The target is an L,D-TPase catalytic domain-containing protein.

Target sequence: MKNNESYNEKNNEKNNEKNNEKNNESSDVQLVVNIAKQTLTLYQHNRELAQYTVSTAKNGIGSQQDSGCTPLGKHFIAKKIGANEPINAVFIGRLPTGEIYSAELGERHPERDWILSRILWLSGVEEGFNKGSNSQGGCDTYQRYIYTHGTPDSEPMGVPLSHGCIRMRNEDIIELFDQIAEGISVTIVAN

Starting nanobody, with residues numbered sequentially along the chain: DVQLVESGGGLVQAGGSLRVSCAASGRTSSIYRMGWFRQAPGKEREFVAAILWLTDTTYYADSVKGRFTISRDSAKNTVYLQMNSLKPEDTAVYYCAASESIIVRGYSRPDSYNYWGQGTQVTVSS

Every structure and binding outcome here was computed rather than measured.

## Step 1: L52Y and D56K

In the binder's CDR2, L52 rested against target D178, while D56 had no steady contact. Think of this pair as a large downgrade to predicted binding. No reliable pose emerged, so contacts could not explain it, and the starting design remained the current lead.

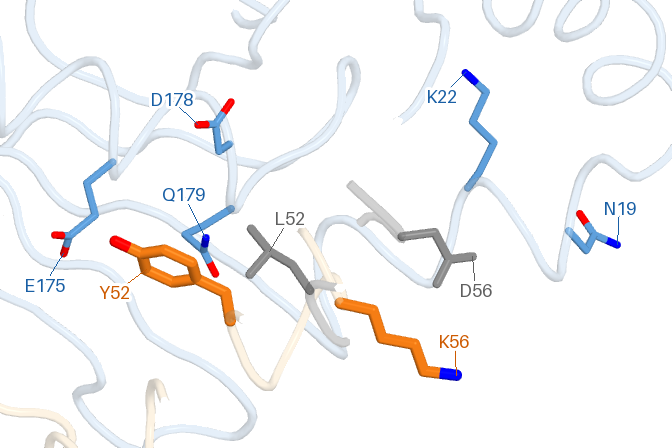
L52Y and D56K near target E175, D178 and Q179, with old side chains in gray, new ones in orange and target residues in blue. Dashes in these pictures mark polar contacts in a single prediction; the text goes by what most predictions agree on, which may be fewer bonds.

## Step 2: T57S

T57 in CDR2 lay against target D178 and hydrogen-bonded to its backbone. The predicted effect of T57S on binding was strongly detrimental, and the binder could not be placed with confidence. Serine keeps the hydroxyl but lacks threonine's methyl group, so the branched shape may have been what mattered.

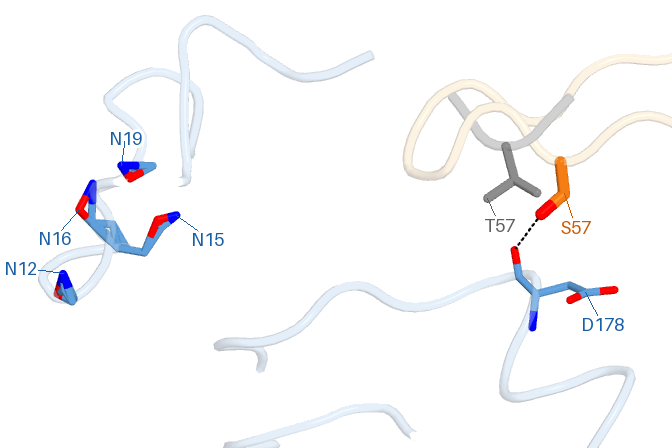
T57S with target D178, N16 and N19.

## Step 3: T57V

This mutation replaced the same threonine, which both touched and hydrogen-bonded to target D178. Benchmarked against the current lead, T57V ranked higher for predicted binding and took its place. The pose shifted, and V57 stayed against D178 without the hydrogen bond. Valine keeps threonine's shape but swaps its hydroxyl for a methyl, so taken with serine, it suggested that branched packing counted for more than polarity.

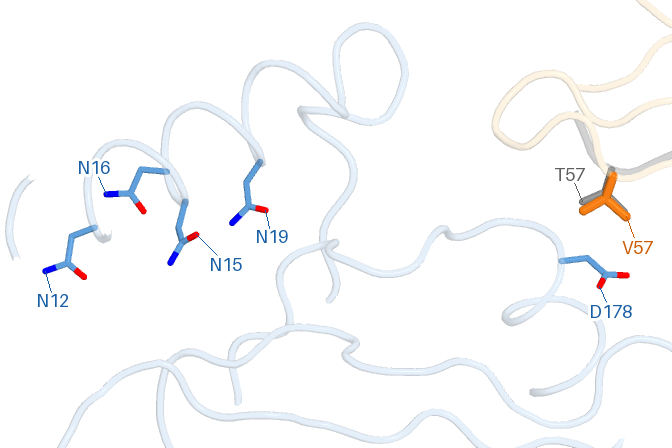
T57V with target D178, N16 and N19.

## Step 4: S30R and W53G

S30 in CDR1 had no lasting contact, and W53 in CDR2 only grazed target E25. Our model suggested that the pair enhanced recognition of the target, and both mutations were carried forward. In the shifted pose, G53 made no steady contact and R30 sat near target R47. Neighboring positive charges would normally repel, so the contacts did not explain the gain.

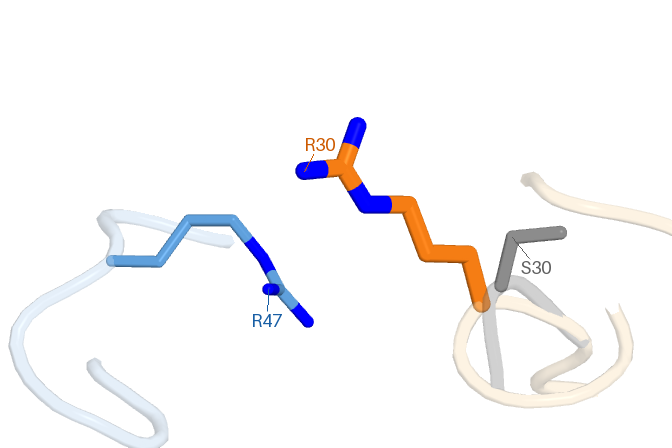
S30R near target R47, with the old binder overlaid on the new pose.

## Step 5: T55Y

T55 in CDR2 hydrogen-bonded to the backbone of target D178 and nestled against Q179 and I180. Think of T55Y as a major downgrade to predicted binding. The variant had no dependable pose. Tyrosine was probably too large to put its hydroxyl where threonine's had been, close against the end of the target helix.

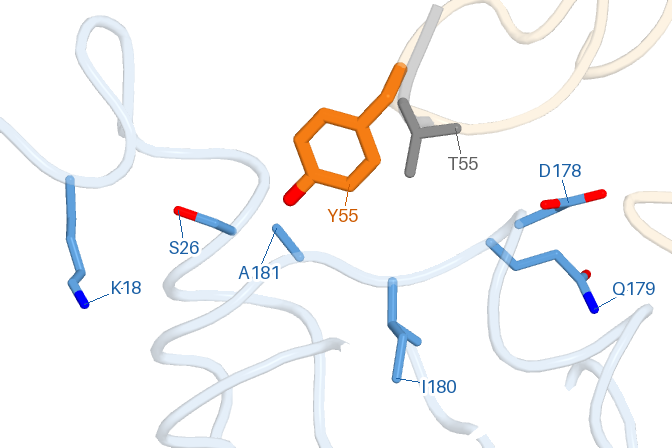
T55Y with target D178, Q179, I180 and A181.

## Step 6: I103S and V104T

In CDR3, I103 leaned on target E175, while V104 touched E175 and Q179 and bonded to E175 through its own backbone. The predicted effect of the pair on binding was strongly favorable, making this the current lead. The pose adjusted, S103 formed a hydrogen bond to E175, and T104 kept valine's contacts. A hydroxyl plausibly suited the carboxylate better than a hydrocarbon had, though neither mutation was tested alone.

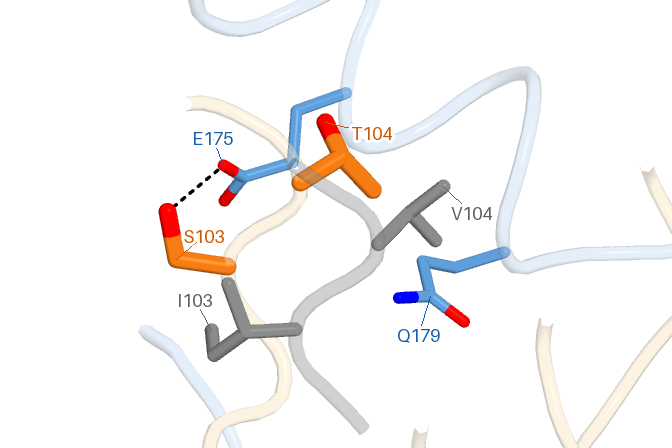
I103S and V104T with target E175 and Q179.

## Step 7: S103L and T104I

The binder's S103 hydrogen-bonded to target E175, and T104 lay against E175 and Q179. Benchmarked against the current lead, this variant ranked far lower for predicted binding. The binder moved, and L103 merely brushed E175, although I104 kept threonine's contacts and added target D178. The extra nonpolar contact apparently could not replace hydroxyls on this acidic surface.

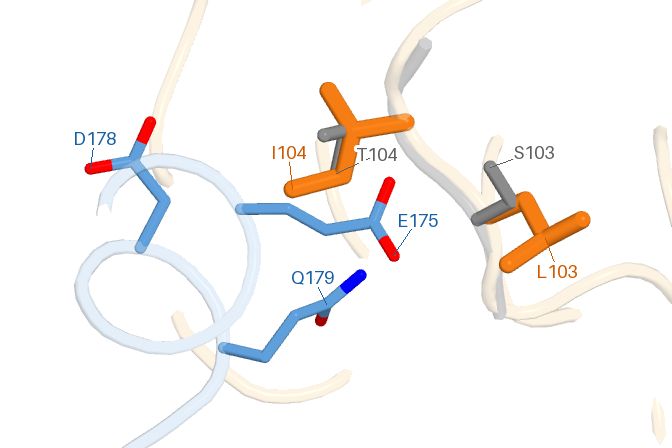
S103L and T104I with target E175, D178 and Q179, with the old binder overlaid on the new pose.

## Step 8: L52F and L54I

These CDR2 leucines met different parts of the target, L52 at D178 and L54 at V29. Our model suggested that the pair severely hindered recognition. F52 found no steady partner, and I54 only skimmed its neighbors. As the pose changed, binder I102 lost target L42 and T104 lost Q179. Both replacements were hydrophobic, so shape was the likelier problem.

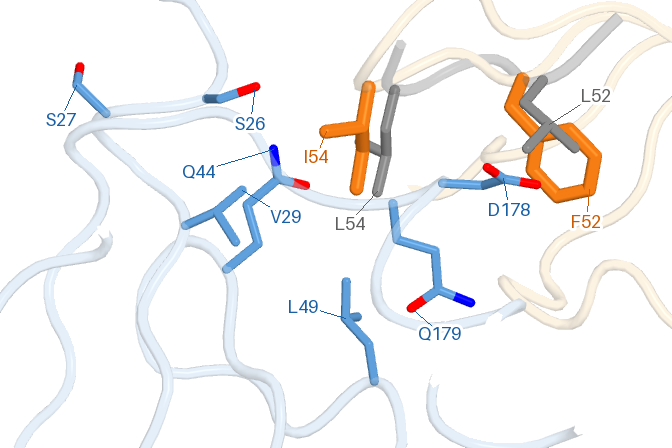
L52F and L54I with target V29, Q44, L49, D178 and Q179.

## Step 9: T104R and R105Y

T104 sat against target E175 and Q179, while its CDR3 neighbor R105 touched E171 and formed salt bridges with D172 and E175. Think of this pair as a steep downgrade to predicted binding. R104 gained a salt bridge to target D178, and Y105 bonded to the backbone of E171. However, the original salt bridges vanished and the binder shifted off target V29 and L42, which probably outweighed those gains.

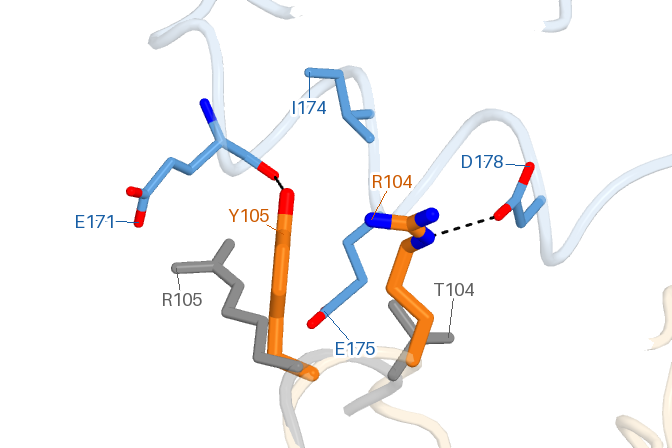
T104R and R105Y with target E171, I174, E175 and D178, with the old binder overlaid on the new pose.

## Step 10: T55R and T104D

T55 gripped target D178, Q179 and I180, and T104 contacted E175 and Q179. The predicted effect of the pair on binding was highly detrimental. R55 retained only Q179, D104 had no steady contact, and the displaced binder lost the hydrogen bond from its Y32 to target Q44. Aspartate was probably repelled by the acidic helix, while arginine may have been too long for threonine's spot.

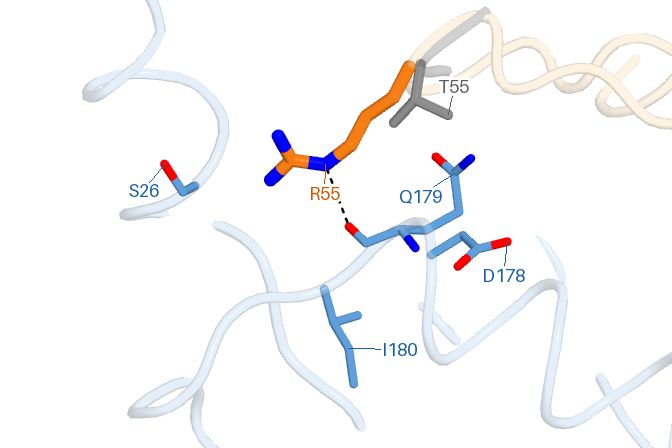
T55R with target D178, Q179 and I180, with the old binder overlaid on the new pose.

## Step 11: R30Y and S103L

In the current lead, R30 lay against target R47 despite their like charges, and S103 hydrogen-bonded to target E175. Benchmarked against it, the variant ranked much lower for predicted binding. The pose moved, with Y30 touching R47 and L103 touching E175. Removing the like-charge pairing was not enough, and as in step 7, the lost serine hydrogen bond was a plausible cause.

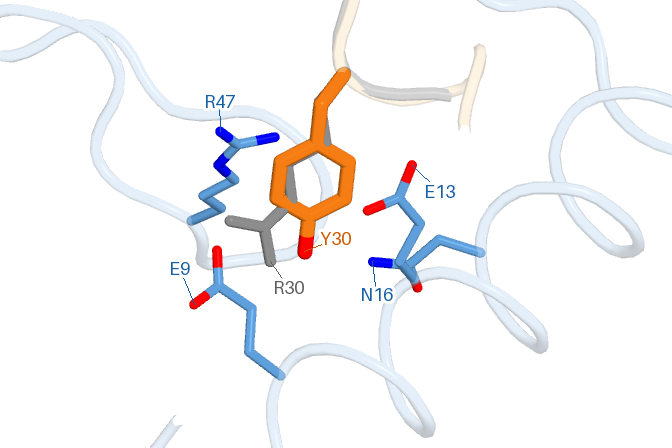
R30Y with target R47, with the old binder overlaid on the new pose.

## Step 12: L52P and T104N

L52 rested on target D178, and T104 on E175 and Q179. Our model suggested that these mutations greatly hindered recognition. Both new residues made only glancing contact, and the repositioned binder lost its hold on target V29, L42 and Q44. Proline may have distorted CDR2, and asparagine, though polar, lacked the branched shape shared by threonine and valine.

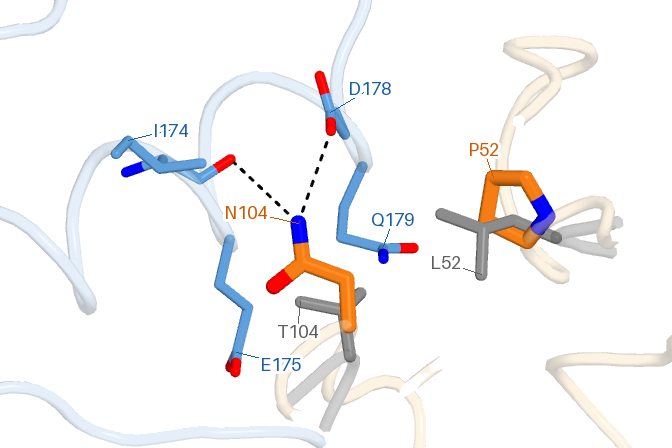
L52P and T104N with target I174, E175, D178 and Q179.

## Step 13: Y59N and R105H

Y59 in CDR2 hydrogen-bonded to target D178, and R105 paired with target D172 and E175. Think of these mutations as a large downgrade to predicted binding. N59 had no steady contact, H105 touched only target E171, and the shift also broke the bond from binder S103 to E175. Both replacements were probably too short, and histidine is mostly uncharged at neutral pH.

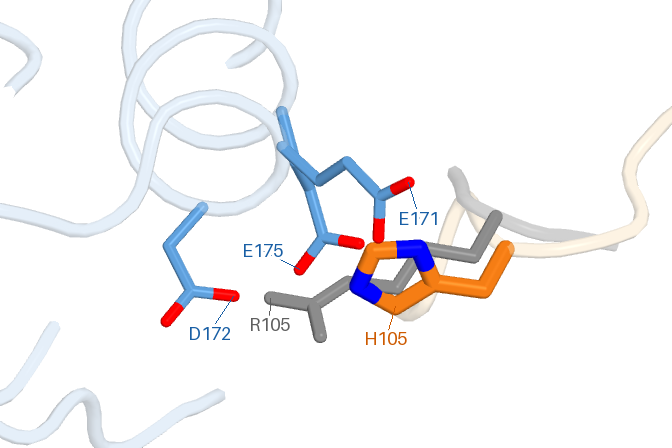
R105H with target E171, D172 and E175, with the old binder overlaid on the new pose.

## Step 14: S29R and R105T

S29 in CDR1 just brushed target R47, while R105 held the salt bridges to D172 and E175. The predicted effect on binding was detrimental, though less so than in the other unsuccessful steps. Neither new residue made steady contact, and in the altered pose binder T104 no longer packed against E175. The lost salt bridges likely contributed, but the contacts did not explain why the drop was milder.

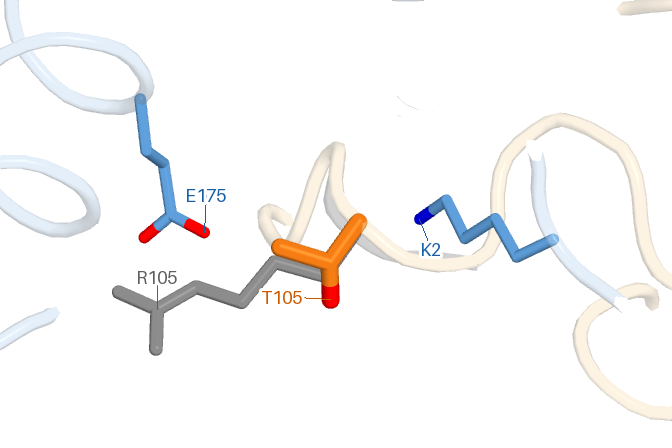
R105T with target K2 and E175, with the old binder overlaid on the new pose.

## Step 15: L52I

This mutation changed only the branching of the binder leucine that lay on target D178. Benchmarked against the current lead, L52I ranked far lower for predicted binding. I52 only grazed target Q179. The binder settled differently, gaining contacts through L54 and T104 but losing those from Y59 to D178, T55 to I180 and I102 to L42. Leucine's exact shape seemed to help position the wider interface.

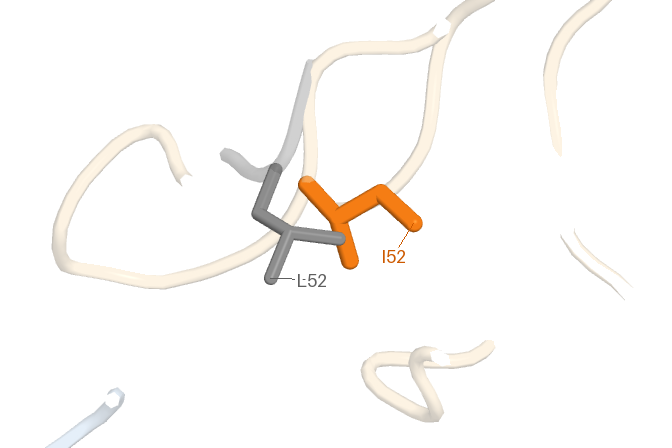
L52I, with the old binder overlaid on the new pose and no target residue near enough to draw.

## Step 16: Y59K

The binder's Y59 formed a hydrogen bond with target D178. Our model suggested that Y59K strongly hindered recognition. K59 did form a salt bridge with D178, but the pose moved, separating binder Y32 from Q44, L52 from D178 and I102 from L42. Tyrosine's rigid reach may have supported an arrangement that a flexible lysine could not, even with the complementary charge.

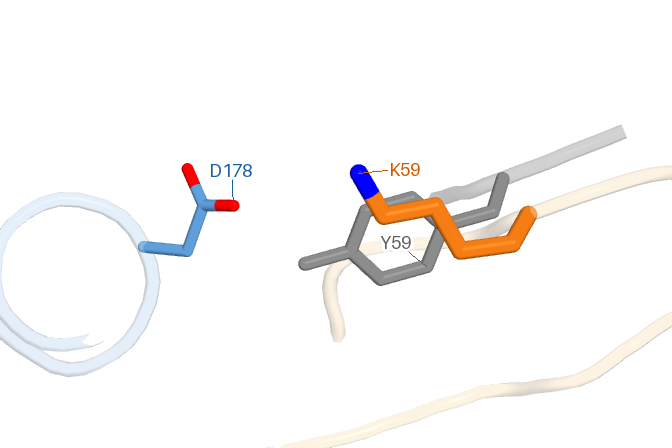
Y59K with target D178.

## Step 17: V57Y and R105A

V57 sat against target D178, and R105 bridged to D172 and E175. Think of this pair as a substantial downgrade to predicted binding. In the new pose, Y57 touched target Y7 as well as D178, while A105 scarcely reached E175. The missing salt bridges were a likely cost, leaving tyrosine's own effect uncertain.

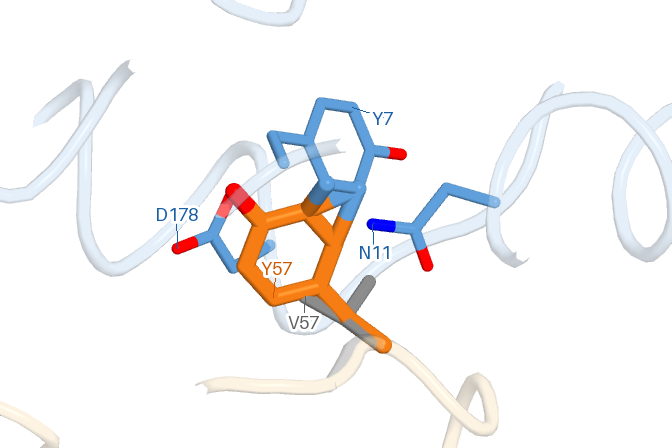
V57Y with target Y7, N11 and D178, with the old binder overlaid on the new pose.

## Step 18: L52Q

Here glutamine replaced the binder leucine resting on target D178. The predicted effect of L52Q on binding was strongly detrimental, and no trustworthy pose was found. Since the hydrophobic isoleucine had also fared badly, the position probably depended on leucine's particular fit.

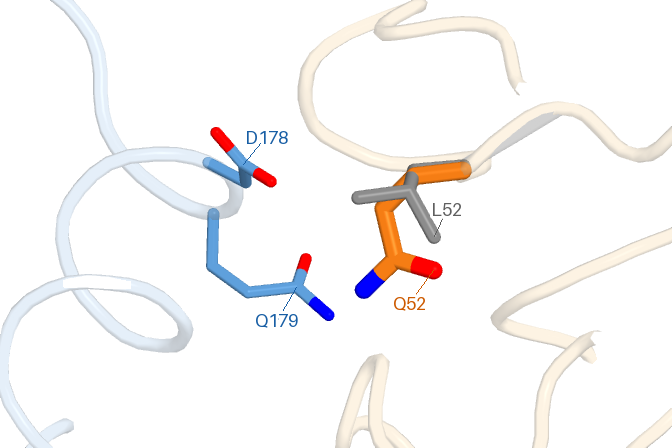
L52Q with target D178 and Q179, with the variant overlaid on the earlier design's pose.

## The resulting design

The best design overall came from step 6 and carried S30R, W53G, T57V, I103S and V104T. Its predicted binding was far better than that of the starting nanobody, and its interface was modelled with confidence.

Final sequence: DVQLVESGGGLVQAGGSLRVSCAASGRTSRIYRMGWFRQAPGKEREFVAAILGLTDVTYYADSVKGRFTISRDSAKNTVYLQMNSLKPEDTAVYYCAASESISTRGYSRPDSYNYWGQGTQVTVSS

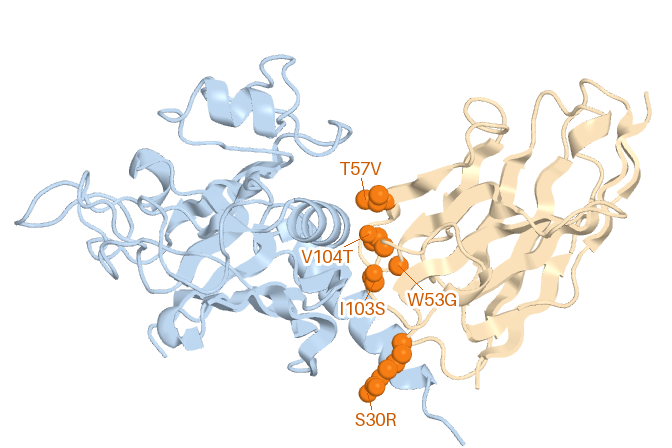
The final complex, with the target in pale blue, the binder in pale orange and side chains that differ from the start as orange spheres.

## What this target wants from a binder

The predictions favor a binder that grips the acidic helical stretch from target E171 to Q179 while also covering the neighboring strands.

In CDR3, they favor a small hydrogen-bond donor at 103 (serine) for target E175, a compact branched residue at 104 (threonine), and a long, positive side chain at 105 (arginine) for D172 and E175. These positions were only ever mutated in pairs, so their individual contributions are inferred.

In CDR2, around target D178, single mutations gave firmer evidence. The predictions favor leucine at 52, threonine at 55 for its bond to the target backbone, valine at 57 for branched packing, and tyrosine at 59 for its hydrogen bond.

On the strands, the favored pose puts binder L54 on target V29, I102 on L42 and L49, and Y32 on L49 with hydrogen bonds to Q44 and R47. I102 and Y32 were never mutated, and the benefit of R30 and G53 remained unexplained.

The predictions argue against replacing L52, adding bulk at 55, putting leucine at 103 or an acid at 104, and removing R105. They also warn against judging a mutation by one attractive contact, since new salt bridges to target D178 came with shifted poses, losses elsewhere and much poorer predicted binding.